Binding an EndoU domain with a helical minibinder

This site asks a binder to cover exposed aromatic and aliphatic side chains while also satisfying the charged and polar groups around them. Burying the first kind is usually favorable, but burying the second without a partner is costly.

The target is an EndoU domain-containing protein from the Terrabacteria group: MNTKGSGTSVSNFALVHSNEGAFTRSQTRENGKMVIKLRLNNGGHGQKGLELLDKYGIKYNIVKIYPNGVRIGNVPNHKERSKQKGTGQSWFPKSWTEKDIRHAGEHVAGLKSNRHVPDGKTIYGVYKGVRVGVKRTYGKIATVFPDADQSSVIKRRHRK

The starting binder has 93 residues: DDRELLRRLIRRNPEEFLEMLFMMRADVLDADDPFEAESIIRSYARDFIRFLLKENLRFDEAEVDALQRRLIELLRPVVREFLRERRRRRRRR

Here is the predicted structure of the unmutated complex.
């Protein structure tokens, strides 16, 4: 069953999570009392993901905006510690739609250099001037995100 | 019957259902405690119901709630196995 879509298609369900994010409730201790809070578990790399953070009242910080529009920063109550501070969270350019994110993931997964990379490893490519990461699970695209380091695609367009 | 409707909707979207299960399992295995694991399960179930209903925008929140509860009941044996696997993984730490 590993050849369905040849590892180059993204399900609509997985696409929504990459764009909007997966949000879960967690217990935290606040002044000695257990409090239930909503937090970003993973995904949410599209503009819709930022809009949902705002809607749910979840704090985020945009630390840098690259010339190609990719934003990097953090979400302090994120599930993953690496995304709670610094620049561990990335967001696609504001103008990118869910369709753009789909096409980016499928483009990257379809590159010849990426066809033999095992599931679970992150594969990369460039789509519409953005360095895009993709991770496959069981032969299907599970996650599409912009690389937090866009320097390789920015240097190509910069003049000294 | 809500159960039969849910099964039909799943059968029409088999790739998305499997993807939901794989993503749910991955996140459950990484949950910090059983409360978070249960919240992840409920969250994925609700997200999947909303996905199924995007093609038909006529369902209200009460119908979403009912279908979510049905899906969780349907998934109980699978969810039980995810929770067992999580417990085994944490013992090795």
């Amino acid at each position: 069953m590993n050849t369905k879509g040849s590892g180059t298609s993204v399900s609509n369900f997985a696409l929504v999570h990459s764009n909007e994010g997966a949000f879960t409730r967690s217990q935290t201790r606040e002044n000695g009392k257990m409090v239930i809070k909503l937090r970003l578990n993973n995904g949410g790399h599209g503009q819709k993901g930022l809009e949902l953070l705002d809607k749910y009242g979840i704090k985020y910080n945009i630390v840098k905006i690259y010339p190609n529009g990719v934003r990097i920063g953090n979400v302090p109550n994120h599930k993953e510690r690496s995304k709670q501070k610094g620049t561990g969270q990335s967001w696609f350019p504001k103008s990118w739609t869910e369709k753009d994110i789909r096409h980016a993931g499928e483009h990257v997964a379809g590159l010849k250099s990426n066809r033999h990379v095992p599931d679970g490893k992150t594969i990369y490519g460039v789509y519409k001037g953005v360095r895009v990461g993709v991770k496959r699970t069981y032969g299907k695209i599970a996650t599409v995100f912009p690389d937090a380091d866009q320097s390789s695609v920015i240097k190509r367009r910069h003049r000294k | 019957d809500d159960r039969e409707l849910l099964r039909r909707l799943i059968r029409r979207n088999p790739e998305e259902f499997l993807e939901m299960l794989f993503m749910m399992r991955a996140d459950v295995l990484d949950a910090d405690d059983p409360f978070e694991a249960e919240s992840i399960i409920r969250s994925y179930a609700r997200d999947f119901i909303r996905f199924l209903l995007k093609e038909n925008l006529r369902f209200d929140e009460a119908e979403v709630d009912a279908l979510q509860r049905r899906l969780i009941e349907l998934l109980r044996p699978v969810v039980r196995e995810f929770l067992r696997e999580r417990r085994r993984r944490r013992r090795r730490r």

All structures and binding effects here are computational predictions, with no experimental measurements behind them.

The binder, initially the running best, meets the target mainly through its second and third helices. They lie over the target helix bearing Phe13 and His17 and reach the strands around Arg25 and Arg39. Substitutions always refer to binder residues.

The first mutant combines Glu19→Arg and Glu36→Gln. Glu19 rests against target Ala14, while Glu36 forms salt bridges with target Arg39 and Lys79. This variant shows greatly reduced predicted binding and is dropped. It has no reliable pose, but removing acids and adding a base plausibly suits this basic surface poorly.

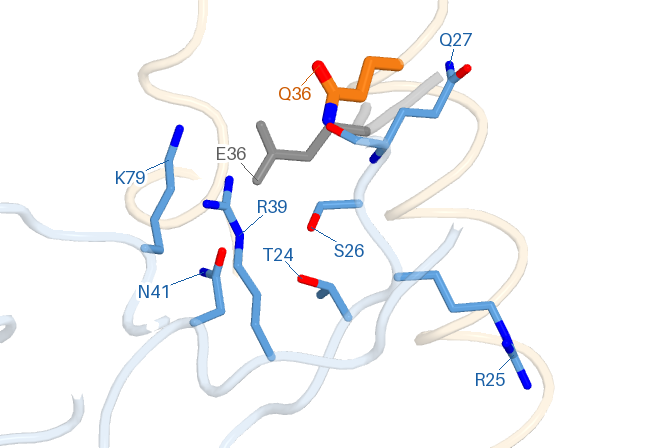
Glu36→Gln laid onto the earlier pose near target Arg39 and Lys79, with the old side chain gray, the new one orange and target residues blue. Throughout, dashed lines are the polar contacts of just the one model drawn; the text goes by what most predictions agree on, which may be fewer bonds.

Asp32→Thr and Phe35→Ala replace a loop acid paired with target Arg39 and Lys79 and a ring lying against target Arg25, Ser26, Gln27 and Ile36. With these substitutions, the binder is predicted to grip far worse, and neither is kept. The model cannot place it confidently, and either the lost charge or the lost packing could be responsible.

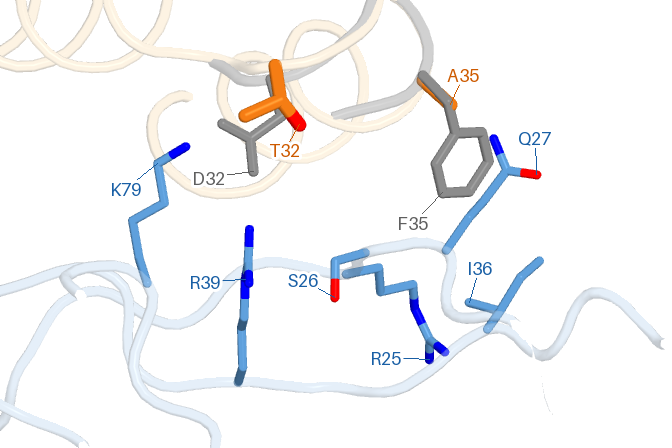
Phe35→Ala and Asp32→Thr laid onto the earlier pose near target Arg25, Ile36, Arg39 and Lys79.

Next, Phe35→Ala comes with Met23→Leu, Asp47→Phe and Phe51→Trp. The last three original residues all touch target Phe13, and Asp47 also hydrogen-bonds to target His17. The predicted grip loosens sharply, so the starting design stays. Again no dependable pose emerges. Phe35→Ala is a suspect, though the crowding of larger rings around Phe13 could also matter.

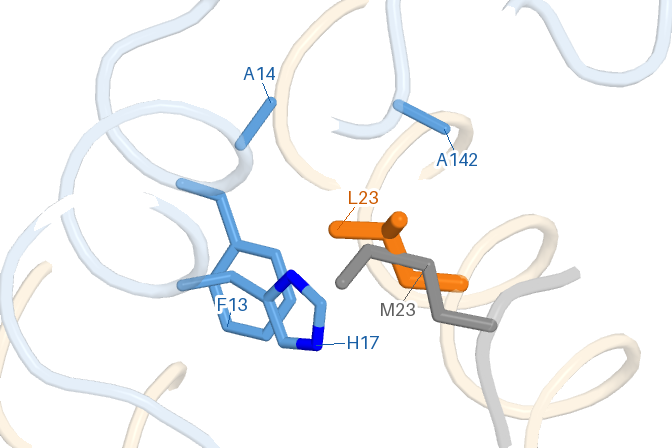
Met23→Leu beside target Phe13, Ala14, His17 and Ala142.

Another mutant carries Asp30→Trp, Ser43→Thr, Tyr44→Met and Asp47→Tyr. Asp30 hydrogen-bonds through its backbone to target Lys79, Ser43 bonds to the target Phe23 backbone, and Tyr44 and Asp47 contact target Phe13 and His17. Predicted binding is essentially unchanged, and the mutant is set aside. Trp30 keeps the backbone bond, while Thr43 only grazes Phe23. Met44 and Tyr47 hold Phe13 but leave His17, and Tyr47 reaches target Val16, so gains and losses may cancel.

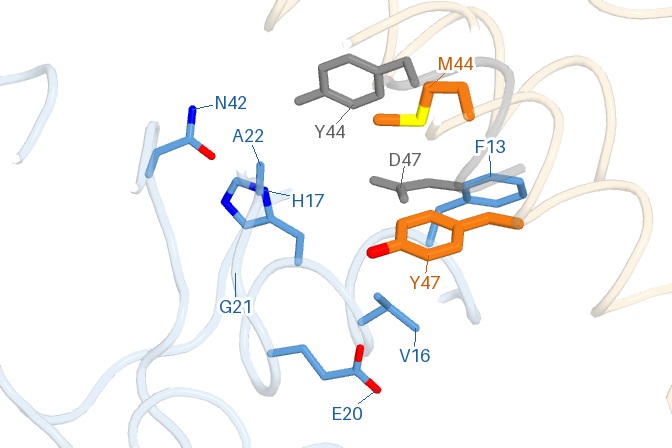
Asp47→Tyr and Tyr44→Met near target Phe13, Val16 and His17.

Glu19→Asn and Phe22→Glu alter neighbors on the second helix that touch target Ala14 and Tyr138, respectively. With this pair, the binder is predicted to grip far better, and it becomes the running best. Asn19 hydrogen-bonds to target Ser11, and Glu22 still lies against Tyr138. Binder Glu16 now bonds to Ser11 and to the backbone of target Asn12 and Phe13. Backbone amides at the start of a helix welcome a carboxylate, so this arrangement may explain the gain, though the two substitutions cannot be separated.

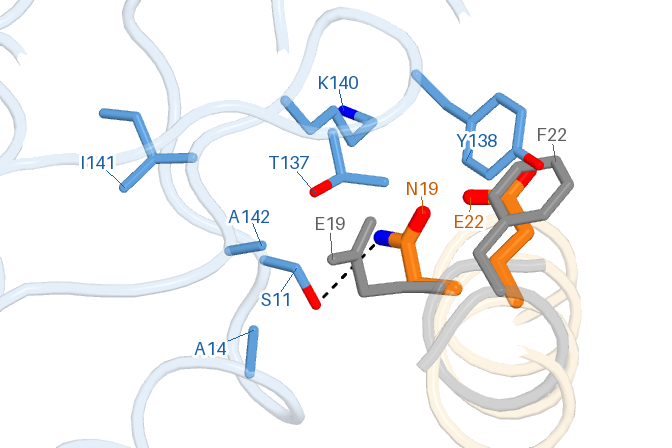
Glu19→Asn and Phe22→Glu near target Ser11, Ala14, Tyr138 and Lys140.

Glu16→Gln and Glu22→Tyr then change that backbone-bonding acid and the acid against target Tyr138. The predicted grip loosens, and the running best stands. Gln16 still touches target Ser11, Asn12 and Phe13 but without the hydrogen bonds, while Tyr22 stays against Tyr138. A neutral amide is probably a poorer cap for the target helix than a carboxylate.

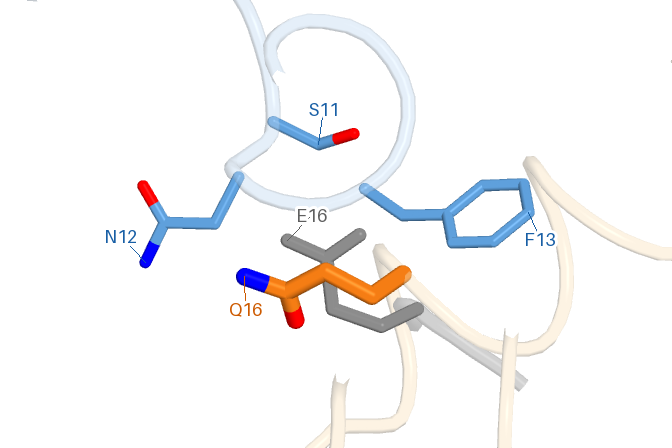
Glu16→Gln beside target Ser11, Asn12 and Phe13.

The same two positions change in Glu16→Arg and Glu22→Ser, joined by Met20→Phe and Ser39→Ala. Met20 contacts target Phe13, and Ser39 bonds to the backbone of target Arg25. This variant shows much weaker predicted binding and is discarded. With no trustworthy pose, the cause is uncertain, although arginine cannot accept the backbone hydrogen bonds that Glu16 did.

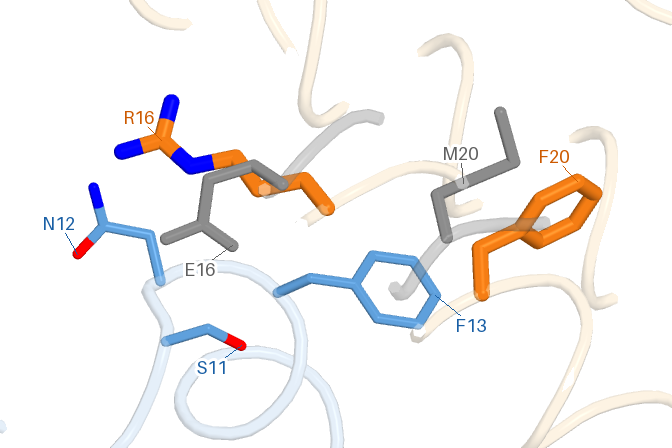
Glu16→Arg and Met20→Phe near target Ser11, Asn12 and Phe13.

The next mutant has Asp27→Glu, Asp47→Met, Phe51→Met and Leu57→Val. Asp27 bonds to target Asn42, Asp47 contacts target Phe13 and His17, Phe51 touches target Asn12 and Phe13, and Leu57 has no lasting target contact. With these substitutions, the binder is predicted to grip better, and all four carry forward. Glu27 reaches target Asn41 as well as Asn42. Met47 spreads over target Phe13, Val16, His17 and Ala22, Met51 adds Val16, and Val57 remains outside the interface. Binder Asn19 and Glu22 also engage target Lys140. Flexible methionines probably fit the nonpolar patch well, but the credit is shared.

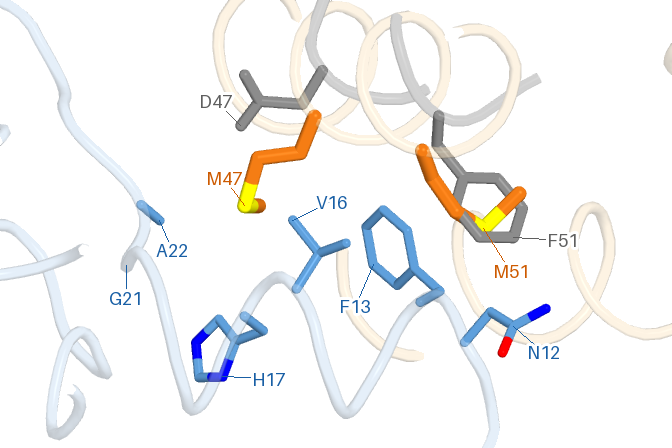
Asp47→Met and Phe51→Met against target Phe13, Val16, His17 and Ala22.

Arg25→His and Ser43→Ala replace residues that hydrogen-bond to target Tyr138 and the target Phe23 backbone, respectively. The predicted grip tightens, making this the running best. His25 preserves the Tyr138 bond, while Ala43 merely brushes target Ala22, Phe23 and Thr24. The contacts do not explain the gain; less positive charge near a basic target, or alanine's preference for helices, might contribute.

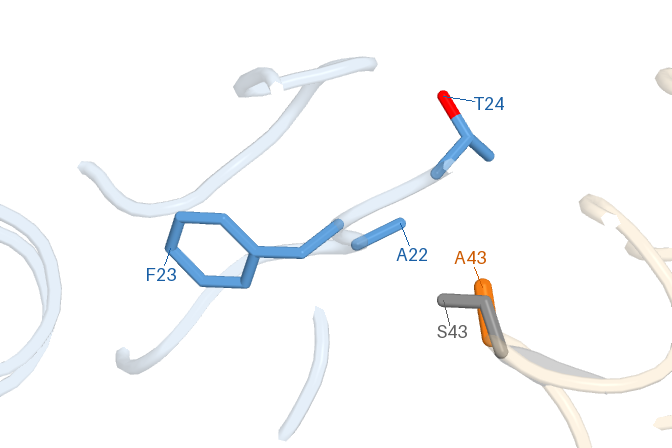
Ser43→Ala beside target Ala22, Phe23 and Thr24.

Glu63→Gln and Arg91→Leu lie on the fourth helix, where neither original residue has a steady target contact. The variant shows about the same predicted binding and is not retained. The new side chains also stay clear of the target, which likely accounts for the indifference.

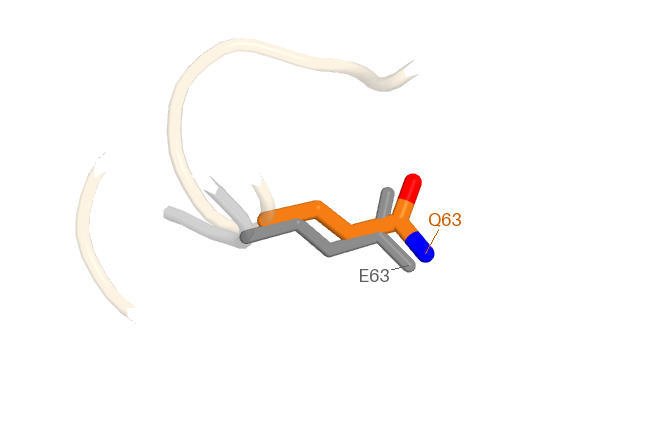
Glu63→Gln, with no target residue close enough to draw.

In Asn19→Trp and Lys54→Ile, the outgoing asparagine bonds to target Ser11 and Lys140, and the lysine touches target Val16 and pairs with target Glu20 and Glu98. With both substitutions, the binder is predicted to grip worse, so they are dropped. Trp19 lies across target Phe13, Ala14 and Lys140 through Ala142 and bonds to the Thr137 backbone, while Ile54 touches only target Asn12. The added packing apparently fails to repay the lost polar pairings, which include binder Glu22's salt bridge to Lys140.

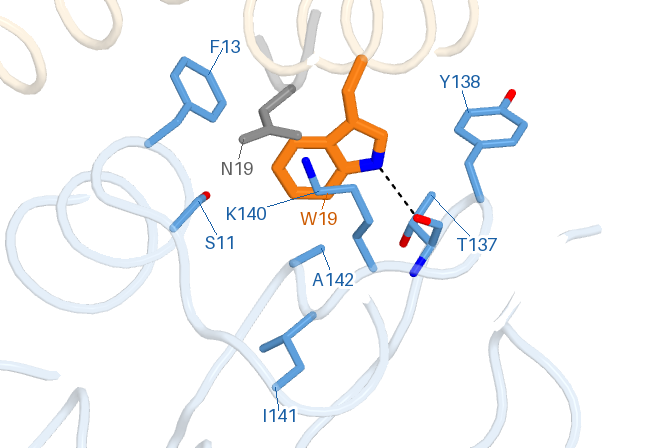
Asn19→Trp near target Ser11, Phe13, Thr137, Lys140 and Ala142.

Met23→Trp and Tyr44→Asp both change residues touching target Phe13, with Met23 also meeting target His17 and Ala142. The predicted grip loosens greatly, and the running best holds. Trp23 keeps those partners, but Asp44 hardly reaches Phe13, and binder Asn19 and Glu27 lose their bonds to target Ser11 and Asn41. A charge beside the aromatic patch is probably costly, and the bulky indole may disturb the fit.

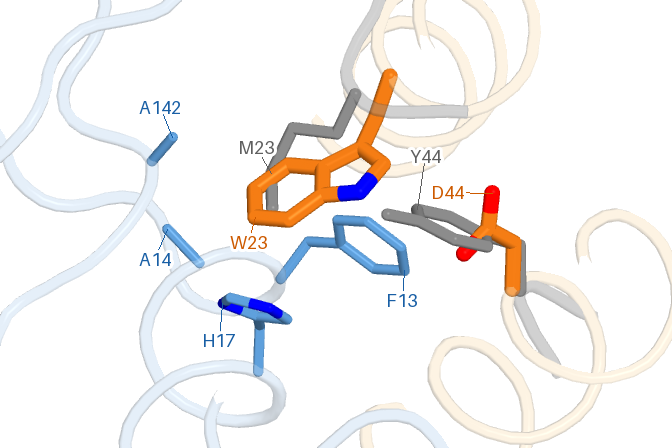
Met23→Trp and Tyr44→Asp around target Phe13, His17 and Ala142.

Glu16→Asp shortens the acid bonded to the backbone of target Asn12 and Phe13, while Arg42→Glu reverses a positive charge lying against target Arg25. Predicted binding is about unchanged, and neither is adopted. Asp16 keeps the backbone bonds, suggesting that the carboxylate matters more than its reach. Glu42 forms a salt bridge with target Arg25, but binder Asn19 loses its bond to target Lys140, perhaps offsetting the benefit.

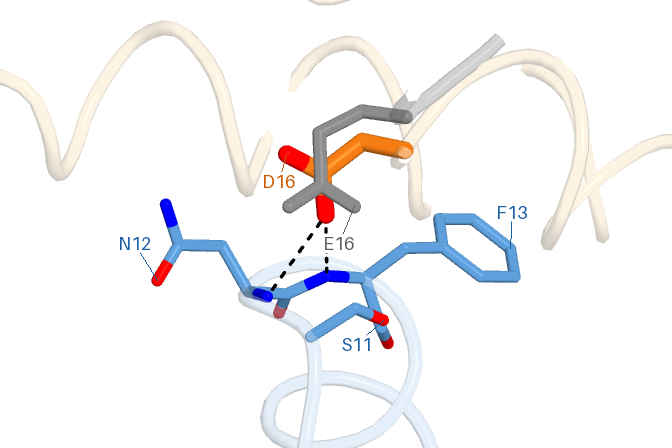
Glu16→Asp beside target Ser11, Asn12 and Phe13.

Glu22→Arg and Tyr44→Ile replace the acid that touches target Tyr138 and pairs with Lys140, and the ring against target Phe13. With these, the binder is predicted to grip far worse, and the mutant is discarded. Arg22 still contacts Tyr138 and Lys140, but like charges replace the salt bridge, and Ile44 scarcely meets Phe13. Both repulsion and thinner packing are plausible causes.

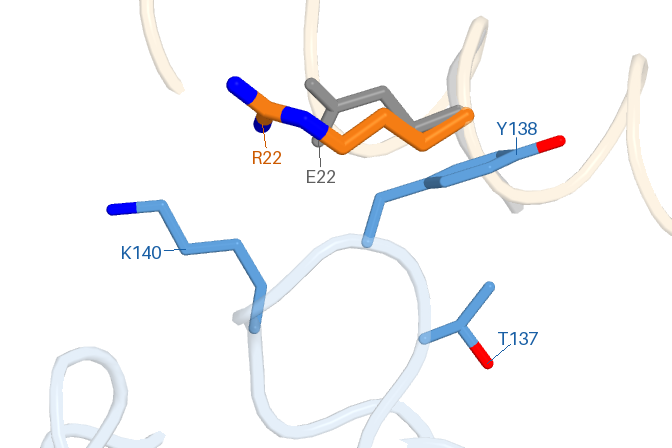
Glu22→Arg near target Thr137, Tyr138 and Lys140.

Met20→Arg and Ala43→Val alter a contact with target Phe13 and a light touch on target Ala22, Phe23 and Thr24. The predicted grip loosens severely, so neither is kept. No credible pose is found. Charge beside Phe13 seems the likelier problem, since threonine, similar in size to valine, was tolerated at position 43 in an earlier mutant.

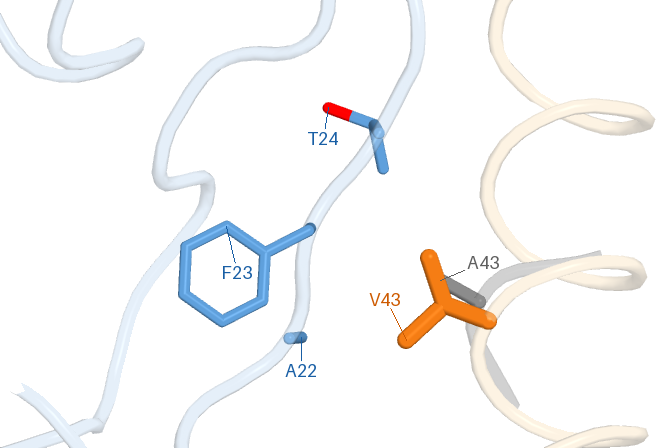
Ala43→Val laid onto the earlier pose beside target Ala22, Phe23 and Thr24.

Glu16→Leu and Phe48→Leu replace the acid capping the target helix and another ring against target Phe13. This variant shows far weaker predicted binding and is dropped. Leu16 touches target Asn12 and Phe13 but cannot hydrogen-bond to their backbone, and Leu48 makes only a glancing contact with Phe13. Each loss probably contributes.

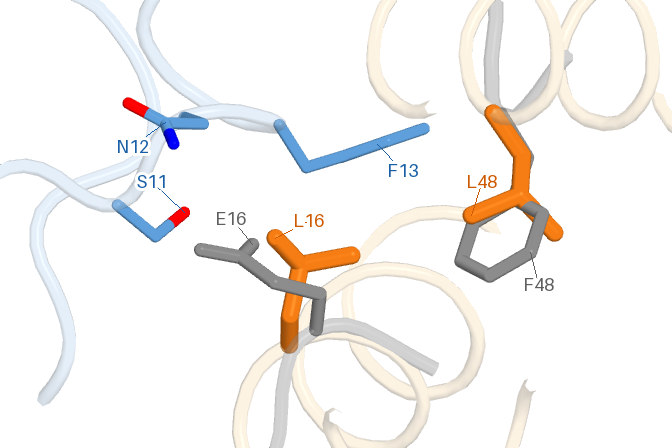
Glu16→Leu and Phe48→Leu near target Ser11, Asn12 and Phe13.

Phe48→Leu also appears with Glu22→Met, His25→Glu and Glu36→Arg. Glu22 pairs with target Lys140, His25 bonds to target Tyr138, and Glu36 pairs with target Arg39 and Lys79. With this set, the binder is predicted to grip far worse, and the running best remains. The pose shifts. Glu25 keeps the Tyr138 bond and Leu48 touches target Phe13, but Met22 has no charge to offer Lys140, and Arg36 loses steady contact altogether. The missing salt bridges are a likely cause.

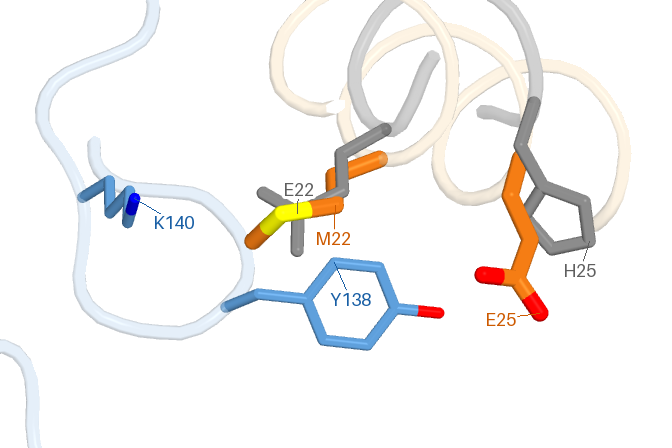
Glu22→Met and His25→Glu beside target Tyr138 and Lys140.

The best design overall carries Glu19→Asn, Phe22→Glu, Arg25→His, Asp27→Glu, Ser43→Ala, Asp47→Met, Phe51→Met and Leu57→Val. It has a confidently modelled interface and is predicted to bind far better than the start.

Its sequence is: DDRELLRRLIRRNPEEFLNMLEMMHAEVLDADDPFEAESIIRAYARMFIRMLLKENVRFDEAEVDALQRRLIELLRPVVREFLRERRRRRRRR

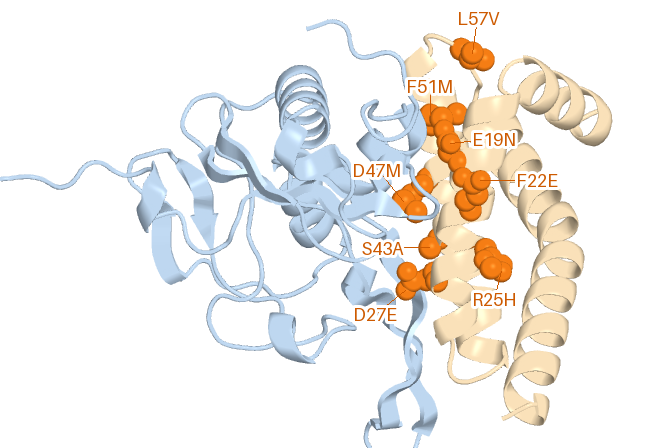
The final complex, with the target pale blue, the binder pale orange and side chains that differ from the start as orange spheres.

The predictions favor a nonpolar center ringed by matched polar groups, although every mutant changed several residues, so individual assignments remain inferences. Around target Phe13, Val16 and His17, they favor methionines at binder positions 20, 23, 47 and 51, with Tyr44 and Phe48 completing the cover. Binder Phe35 supplies a separate contact on the target strands, and alanine suits position 43.

At the rim, they favor a carboxylate at binder position 16, either glutamate or aspartate, for the backbone of target Asn12 and Phe13. Binder Asn19 serves target Ser11 and Lys140, and His25 bonds to target Tyr138. Acids belong at binder position 22 for target Lys140, at 27 for target Asn41, Asn42 and Lys79, and at 36 for target Arg39 and Lys79. Binder Lys54 complements target Glu20 and Glu98.

The predictions argue against removing or reversing the acids at binder positions 16, 22 and 36, placing charge at 20 or 44, shrinking Phe35 or Phe48, and trading the rim's hydrogen bonds and salt bridges for hydrophobic bulk.